Antibody Fv design against a Pandoravirus lipocalin

This site on a Pandoravirus lipocalin posed a problem of desolvation. Its helices and loops exposed charged side chains and bare backbone among a few hydrophobic patches, so a binder had to make up for the water it displaced. All structures and binding outcomes described here were computed, not measured.

Target sequence: MFMRVSQGSTTVPSRMQWGALCKNPGAIRGLESASADMGHNGAWPDTVDVDWRAWVGSWYEVARLPVPYEAECMGQPRATYTARVGSPVIDVVNECVDARGRSQRIQVRGTAVPVGPGRLWVDFGRGATPAERALGNYWVLYVDSTYSEAIVATPDLQSAWALSRYPCPEPQAVASLVERMDELGIDIRRLVIH

Starting Fv: VH: EVQLVQSGAEVKKPGASVKVSCKASGYTFTNHAIHWVRQAPGQGLEWIGYIHPRNGRTTYRRKFQGRVTMTADTSTSTVYMELSSLRSEDTAVYYCARRTRNILAFAYWGQGTLVTVSS VL: DVQVTQSPSSLSASVGDRVTITCRSSQSISNSHGNHLLSWYLHKPGKAPQLLIYETSNRASGVPDRFSGSGSGTDFTLTISSLQPEDFATYYCQQIKIPDYTFGQGTKVEIK

Binder residues carry H: (heavy chain) or L: (light chain), and target residues have no prefix. Numbering is sequential along each chain. Each mutant was compared with the working design, the best so far, initially the starting Fv.

H:N55V + H:L104S changed a CDR-H2 asparagine that grazed Met38 and Gly185 and a CDR-H3 leucine that lay against Arg180. With these edits, the binder was predicted to hold the target less firmly. No reliable pose emerged, and neither edit could be singled out.

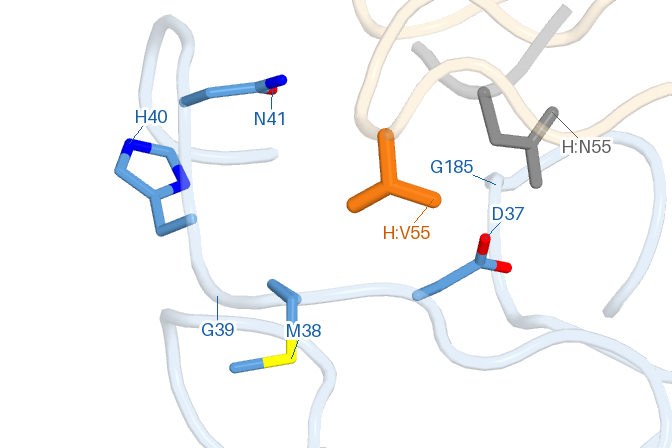
H:N55V near Met38 and Gly185, with the old side chain gray, the new one orange and target residues blue. These views use one predicted model apiece and draw its polar contacts as dashes; some don't hold up in repeat predictions, and the text doesn't count them.

H:T28L + H:N31L put leucines into CDR-H1, where H:Thr28 had brushed Ala43, while H:Asn31 had rested on Pro45 and hydrogen-bonded to Asp46 and the Trp44 backbone. Relative to the working design, this was computed to be a far poorer binder. Its pose was uncertain, but a leucine side chain could not have supplied those hydrogen bonds.

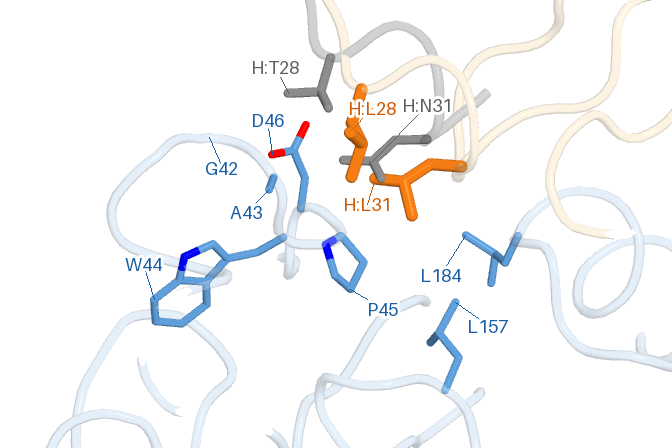
H:T28L + H:N31L beside Ala43, Trp44, Pro45 and Asp46.

H:R54K + H:R57N altered CDR-H2. H:Arg54 had bonded to the Ala43 backbone and touched Leu157, and H:Arg57 had paired with Asp182 and touched Ile188, close to the like charge of Arg189. Predicted binding was looser. Without a dependable pose, the missing salt bridge was only one possible cause.

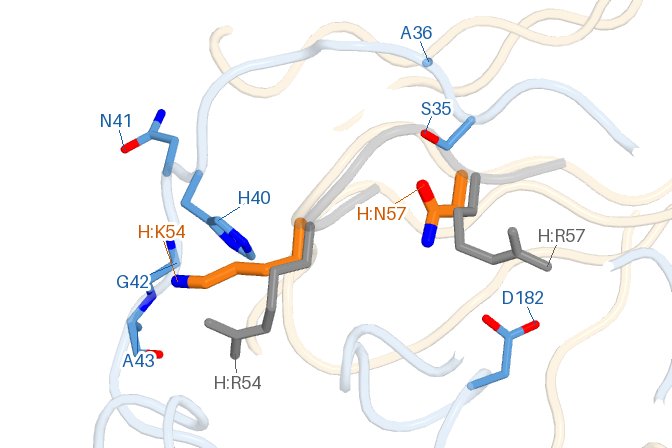
H:R54K + H:R57N laid onto the earlier pose, near Asn41, Ala43 and Asp182.

H:R99Y + L:S30Y replaced a CDR-H3 arginine that formed salt bridges with Glu179 and Glu183 and a CDR-L1 serine that skimmed Gln172 and Ala173. With these edits, the modelled binder held the target much less firmly. Its placement was unresolved. Leaving the glutamates without their countercharge was a plausible cause, though neither edit was tried alone.

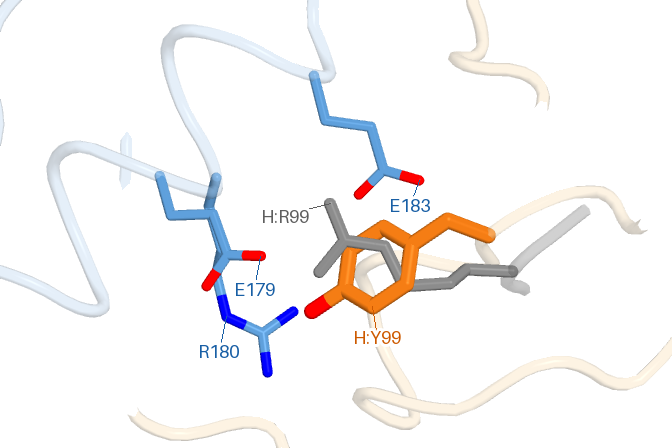
H:R99Y laid onto the earlier pose, near Glu179, Arg180 and Glu183.

H:R54K alone replaced the arginine beside Ala43 and Leu157 while preserving its charge. The edit made for a poorer predicted binder. It could not be placed confidently, but the result suggested that the flat, hydrogen-bonding guanidinium group mattered beyond its charge.

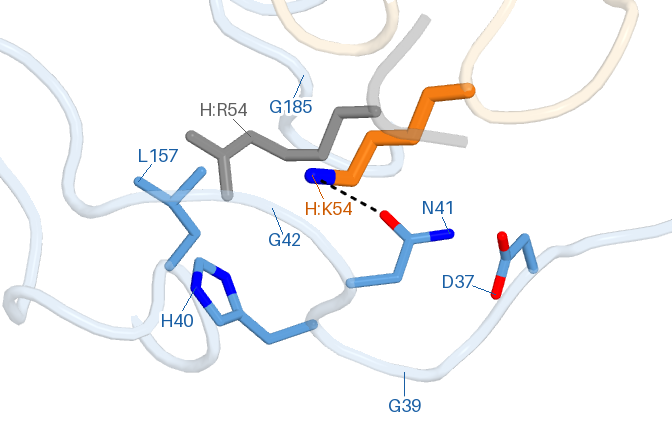
H:R54K near Asn41, Leu157 and Gly185.

H:N31L alone exchanged the amide that bonded to Trp44 and Asp46 for a hydrocarbon of similar size. This mutant was predicted to bind far more loosely. No trustworthy pose emerged, but this edit sufficed for a large loss without H:T28L, probably because the target loop needed a polar partner.

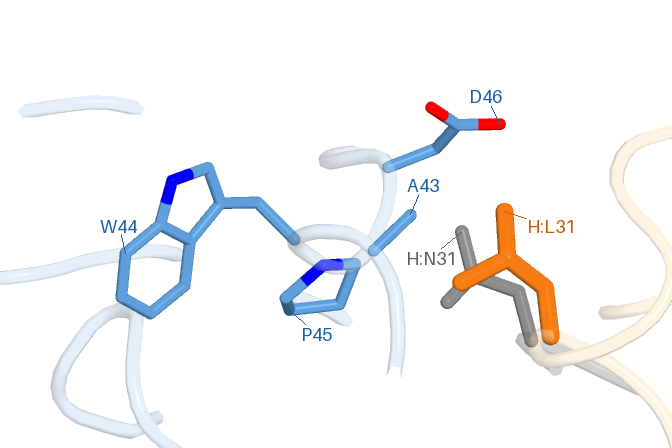
H:N31L beside Trp44, Pro45 and Asp46.

L:Y101K replaced a CDR-L3 tyrosine that hydrogen-bonded to Glu179. With this edit, the binder was computed to hold the target far more firmly, and it became the working design. The lysine formed a salt bridge with Glu179, and a full positive charge probably suited this acidic helix better than a hydroxyl. Elsewhere, the L:Ser32 backbone gained a bond to Glu170, while H:Asn102 left Tyr142 and L:Ile29 left Gln172.

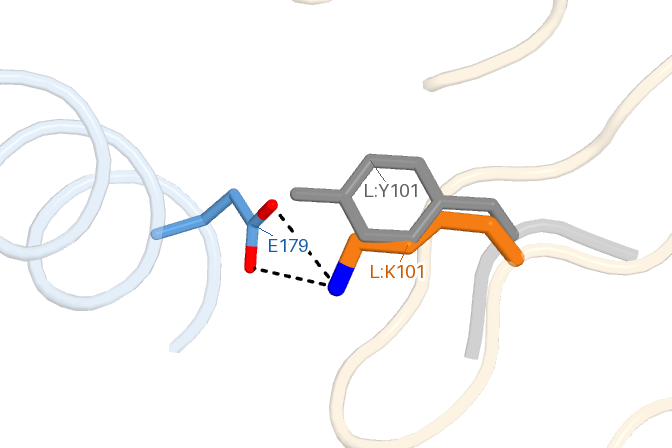
L:Y101K beside Glu179, with the old binder laid onto the new pose.

L:S32T added a methyl group to the CDR-L1 serine whose backbone bonded to Glu170. The result was an equivalent predicted binder, so serine stayed. Threonine bonded to Glu170 and lay against it, and the L:Ser28 backbone reached Gln172, but these contacts apparently added little.

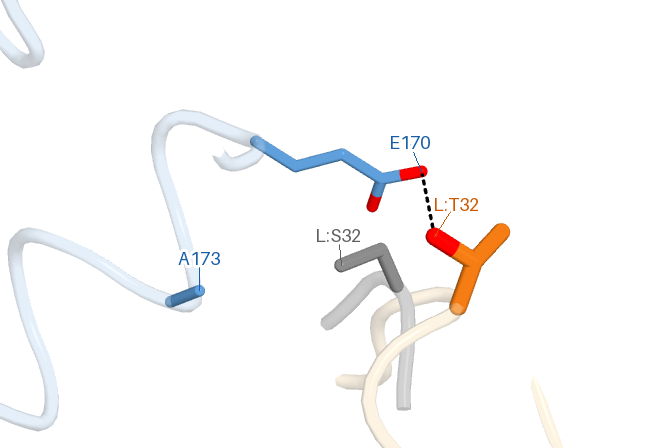
L:S32T near Glu170 and Ala173.

H:H52S + H:T59R changed CDR-H2. H:His52 had bonded to the Glu183 and Gly185 backbones and leaned on Leu184 and Gly185, while H:Thr59 had scarcely reached Asp182. Predicted binding was tighter, and both edits joined the working design. Serine kept the Glu183 backbone bond, and arginine paired with Glu179, bonded to the Gly30 backbone and touched Leu31. H:Ala33 and H:Tyr50 settled against Glu183, although L:Glu55 lost its salt bridge to Arg180. The added charge and a closer fit around the smaller serine may both have contributed.

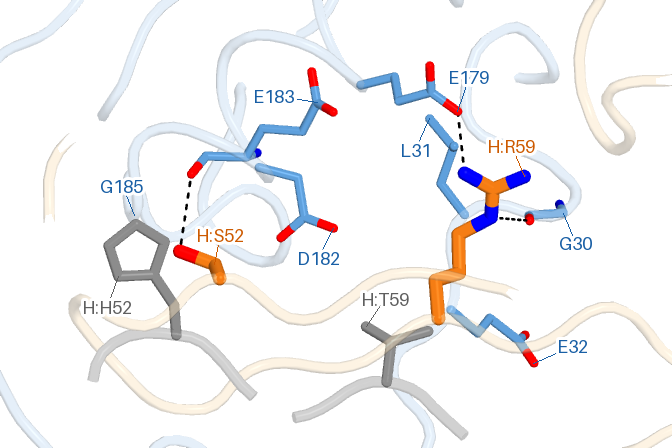
H:H52S + H:T59R near Gly30, Leu31, Glu179 and Glu183.

H:S52H + L:S32T restored histidine where serine bonded to the Glu183 backbone and changed the serine resting on Glu170. With these edits, the binder was expected to hold the target less firmly. Histidine regained Leu184 and Gly185, but H:Ala33 came off Glu183 and H:Tyr50 off Glu179. Since L:S32T had been neutral earlier, the bulkier histidine was the likelier cause.

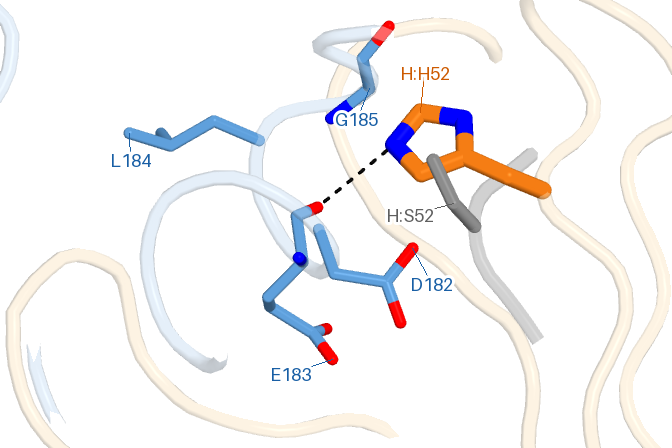
H:S52H beside Glu183, Leu184 and Gly185.

H:T100S + L:N35F altered a CDR-H3 threonine whose backbone bonded to Arg180 and a CDR-L1 asparagine that bonded to Asp144. Relative to the working design, the computed binder was about equal, and the edits were not kept. Serine only grazed Arg180, phenylalanine lay on Ala173, and L:Asn31 met Glu170. New packing may have offset the lost hydrogen bonds.

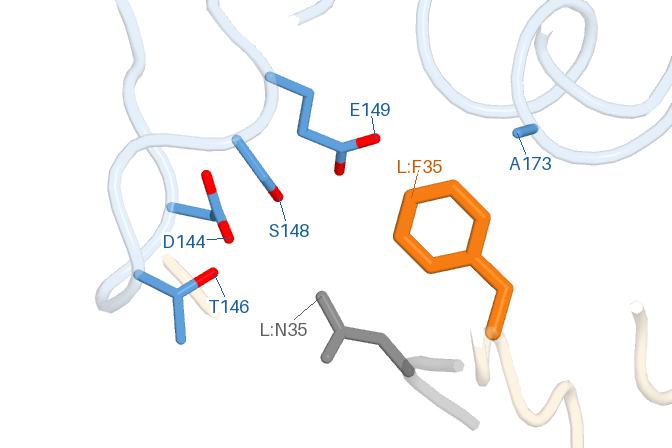
L:N35F near Asp144 and Ala173.

H:N31D + L:P99Q changed the asparagine that touched Pro45 and bonded to Asp46, along with a CDR-L3 proline resting on Gly30. Predicted binding was much like that of the working design, which stayed unchanged. Aspartate kept the Pro45 contact and bonded to the Asp46 backbone, while glutamine bonded to the Arg29 backbone. These and other new bonds may have balanced the repulsion between H:Asp31 and Asp46.

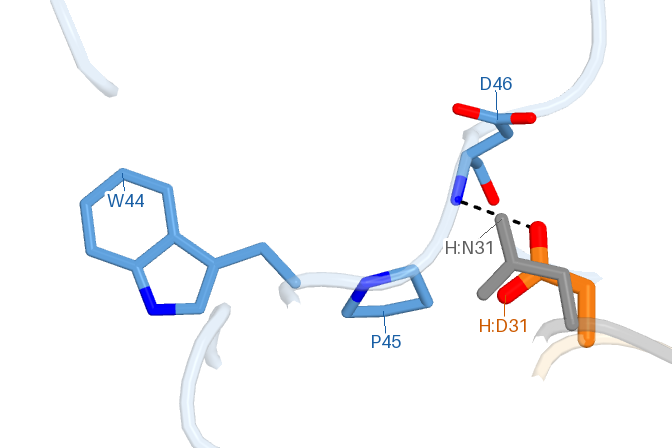
H:N31D beside Trp44, Pro45 and Asp46.

H:Y50R + H:R101K replaced a CDR-H2 tyrosine that lay across Glu179, Asp182 and Glu183 and bonded to Asp182, and a CDR-H3 arginine that touched Val48 and bonded to Arg180 and the Thr47 backbone. With these edits, the modelled binder held the target far less firmly. H:Arg50 paired with Asp182, but the ring's packing was gone, H:Lys101 made only glancing contact, and H:Ser52 lost its bond to Glu183. New salt bridges apparently could not replace a close fit, though the edits' shares were unknown.

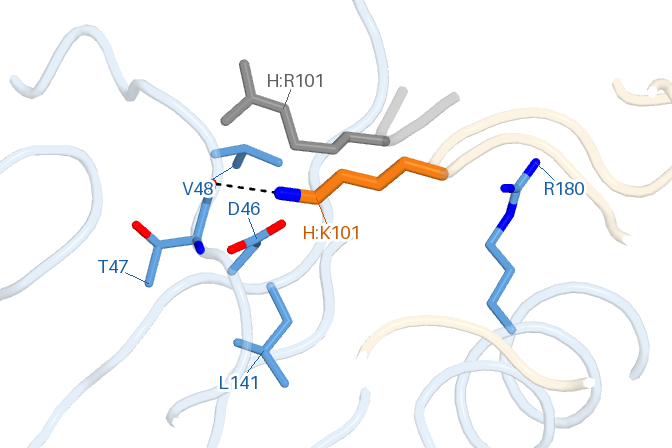
H:R101K near Asp46, Thr47, Val48, Leu141 and Arg180.

H:Y50H + H:R59Y changed the same tyrosine and the arginine that reached Gly30, Leu31 and Glu179. The pair gave a far poorer predicted binder. The pose shifted, with histidine keeping only the Asp182 bond and H:Tyr59 finding no lasting contact. Losing the packing on the helix, the Glu179 salt bridge or both could have explained the drop.

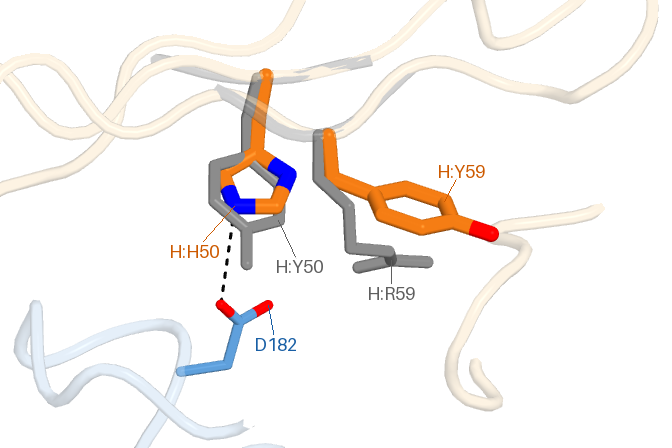
H:Y50H + H:R59Y near Asp182, with the old binder laid onto the new pose.

The best design overall carried H:H52S + H:T59R + L:Y101K. It had a confidently modelled interface and was predicted to bind far more tightly than the starting Fv.

Final Fv: VH: EVQLVQSGAEVKKPGASVKVSCKASGYTFTNHAIHWVRQAPGQGLEWIGYISPRNGRTRYRRKFQGRVTMTADTSTSTVYMELSSLRSEDTAVYYCARRTRNILAFAYWGQGTLVTVSS VL: DVQVTQSPSSLSASVGDRVTITCRSSQSISNSHGNHLLSWYLHKPGKAPQLLIYETSNRASGVPDRFSGSGSGTDFTLTISSLQPEDFATYYCQQIKIPDKTFGQGTKVEIK

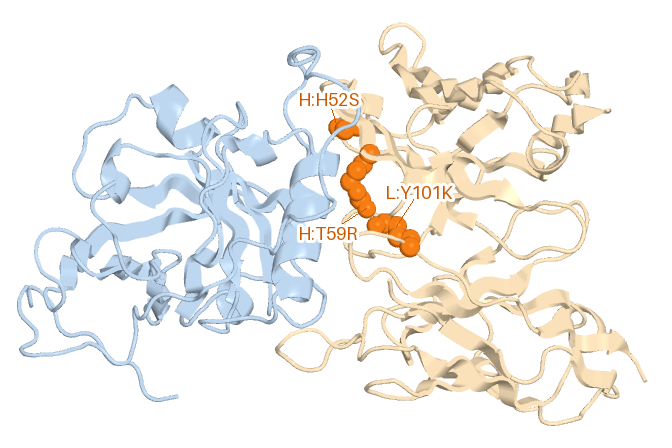
The final complex, with the target pale blue, the binder pale orange and the side chains that differ from the start as orange spheres.

The predictions favored positive charge placed around the acidic helix face of Glu179, Asp182 and Glu183. H:Arg99, H:Arg59 and L:Lys101 converged on Glu179, H:Arg99 also met Glu183, and H:Arg57 met Asp182, although only the lysine's benefit was isolated by a single edit. Paired edits suggested that shape counted too, with tyrosine at H:50 lying across the helix and a small serine at H:52. The neighboring target loop was best served by arginine at H:54 and a small hydrogen-bonding side chain at H:31, while the changes tried at L:32, L:35 and L:99 appeared to be tolerated. The predictions argued against leucine at H:31 and lysine at H:54 and, less directly, against replacing the helix-facing arginines with neutral residues or trading the H:Tyr50 ring for more charge.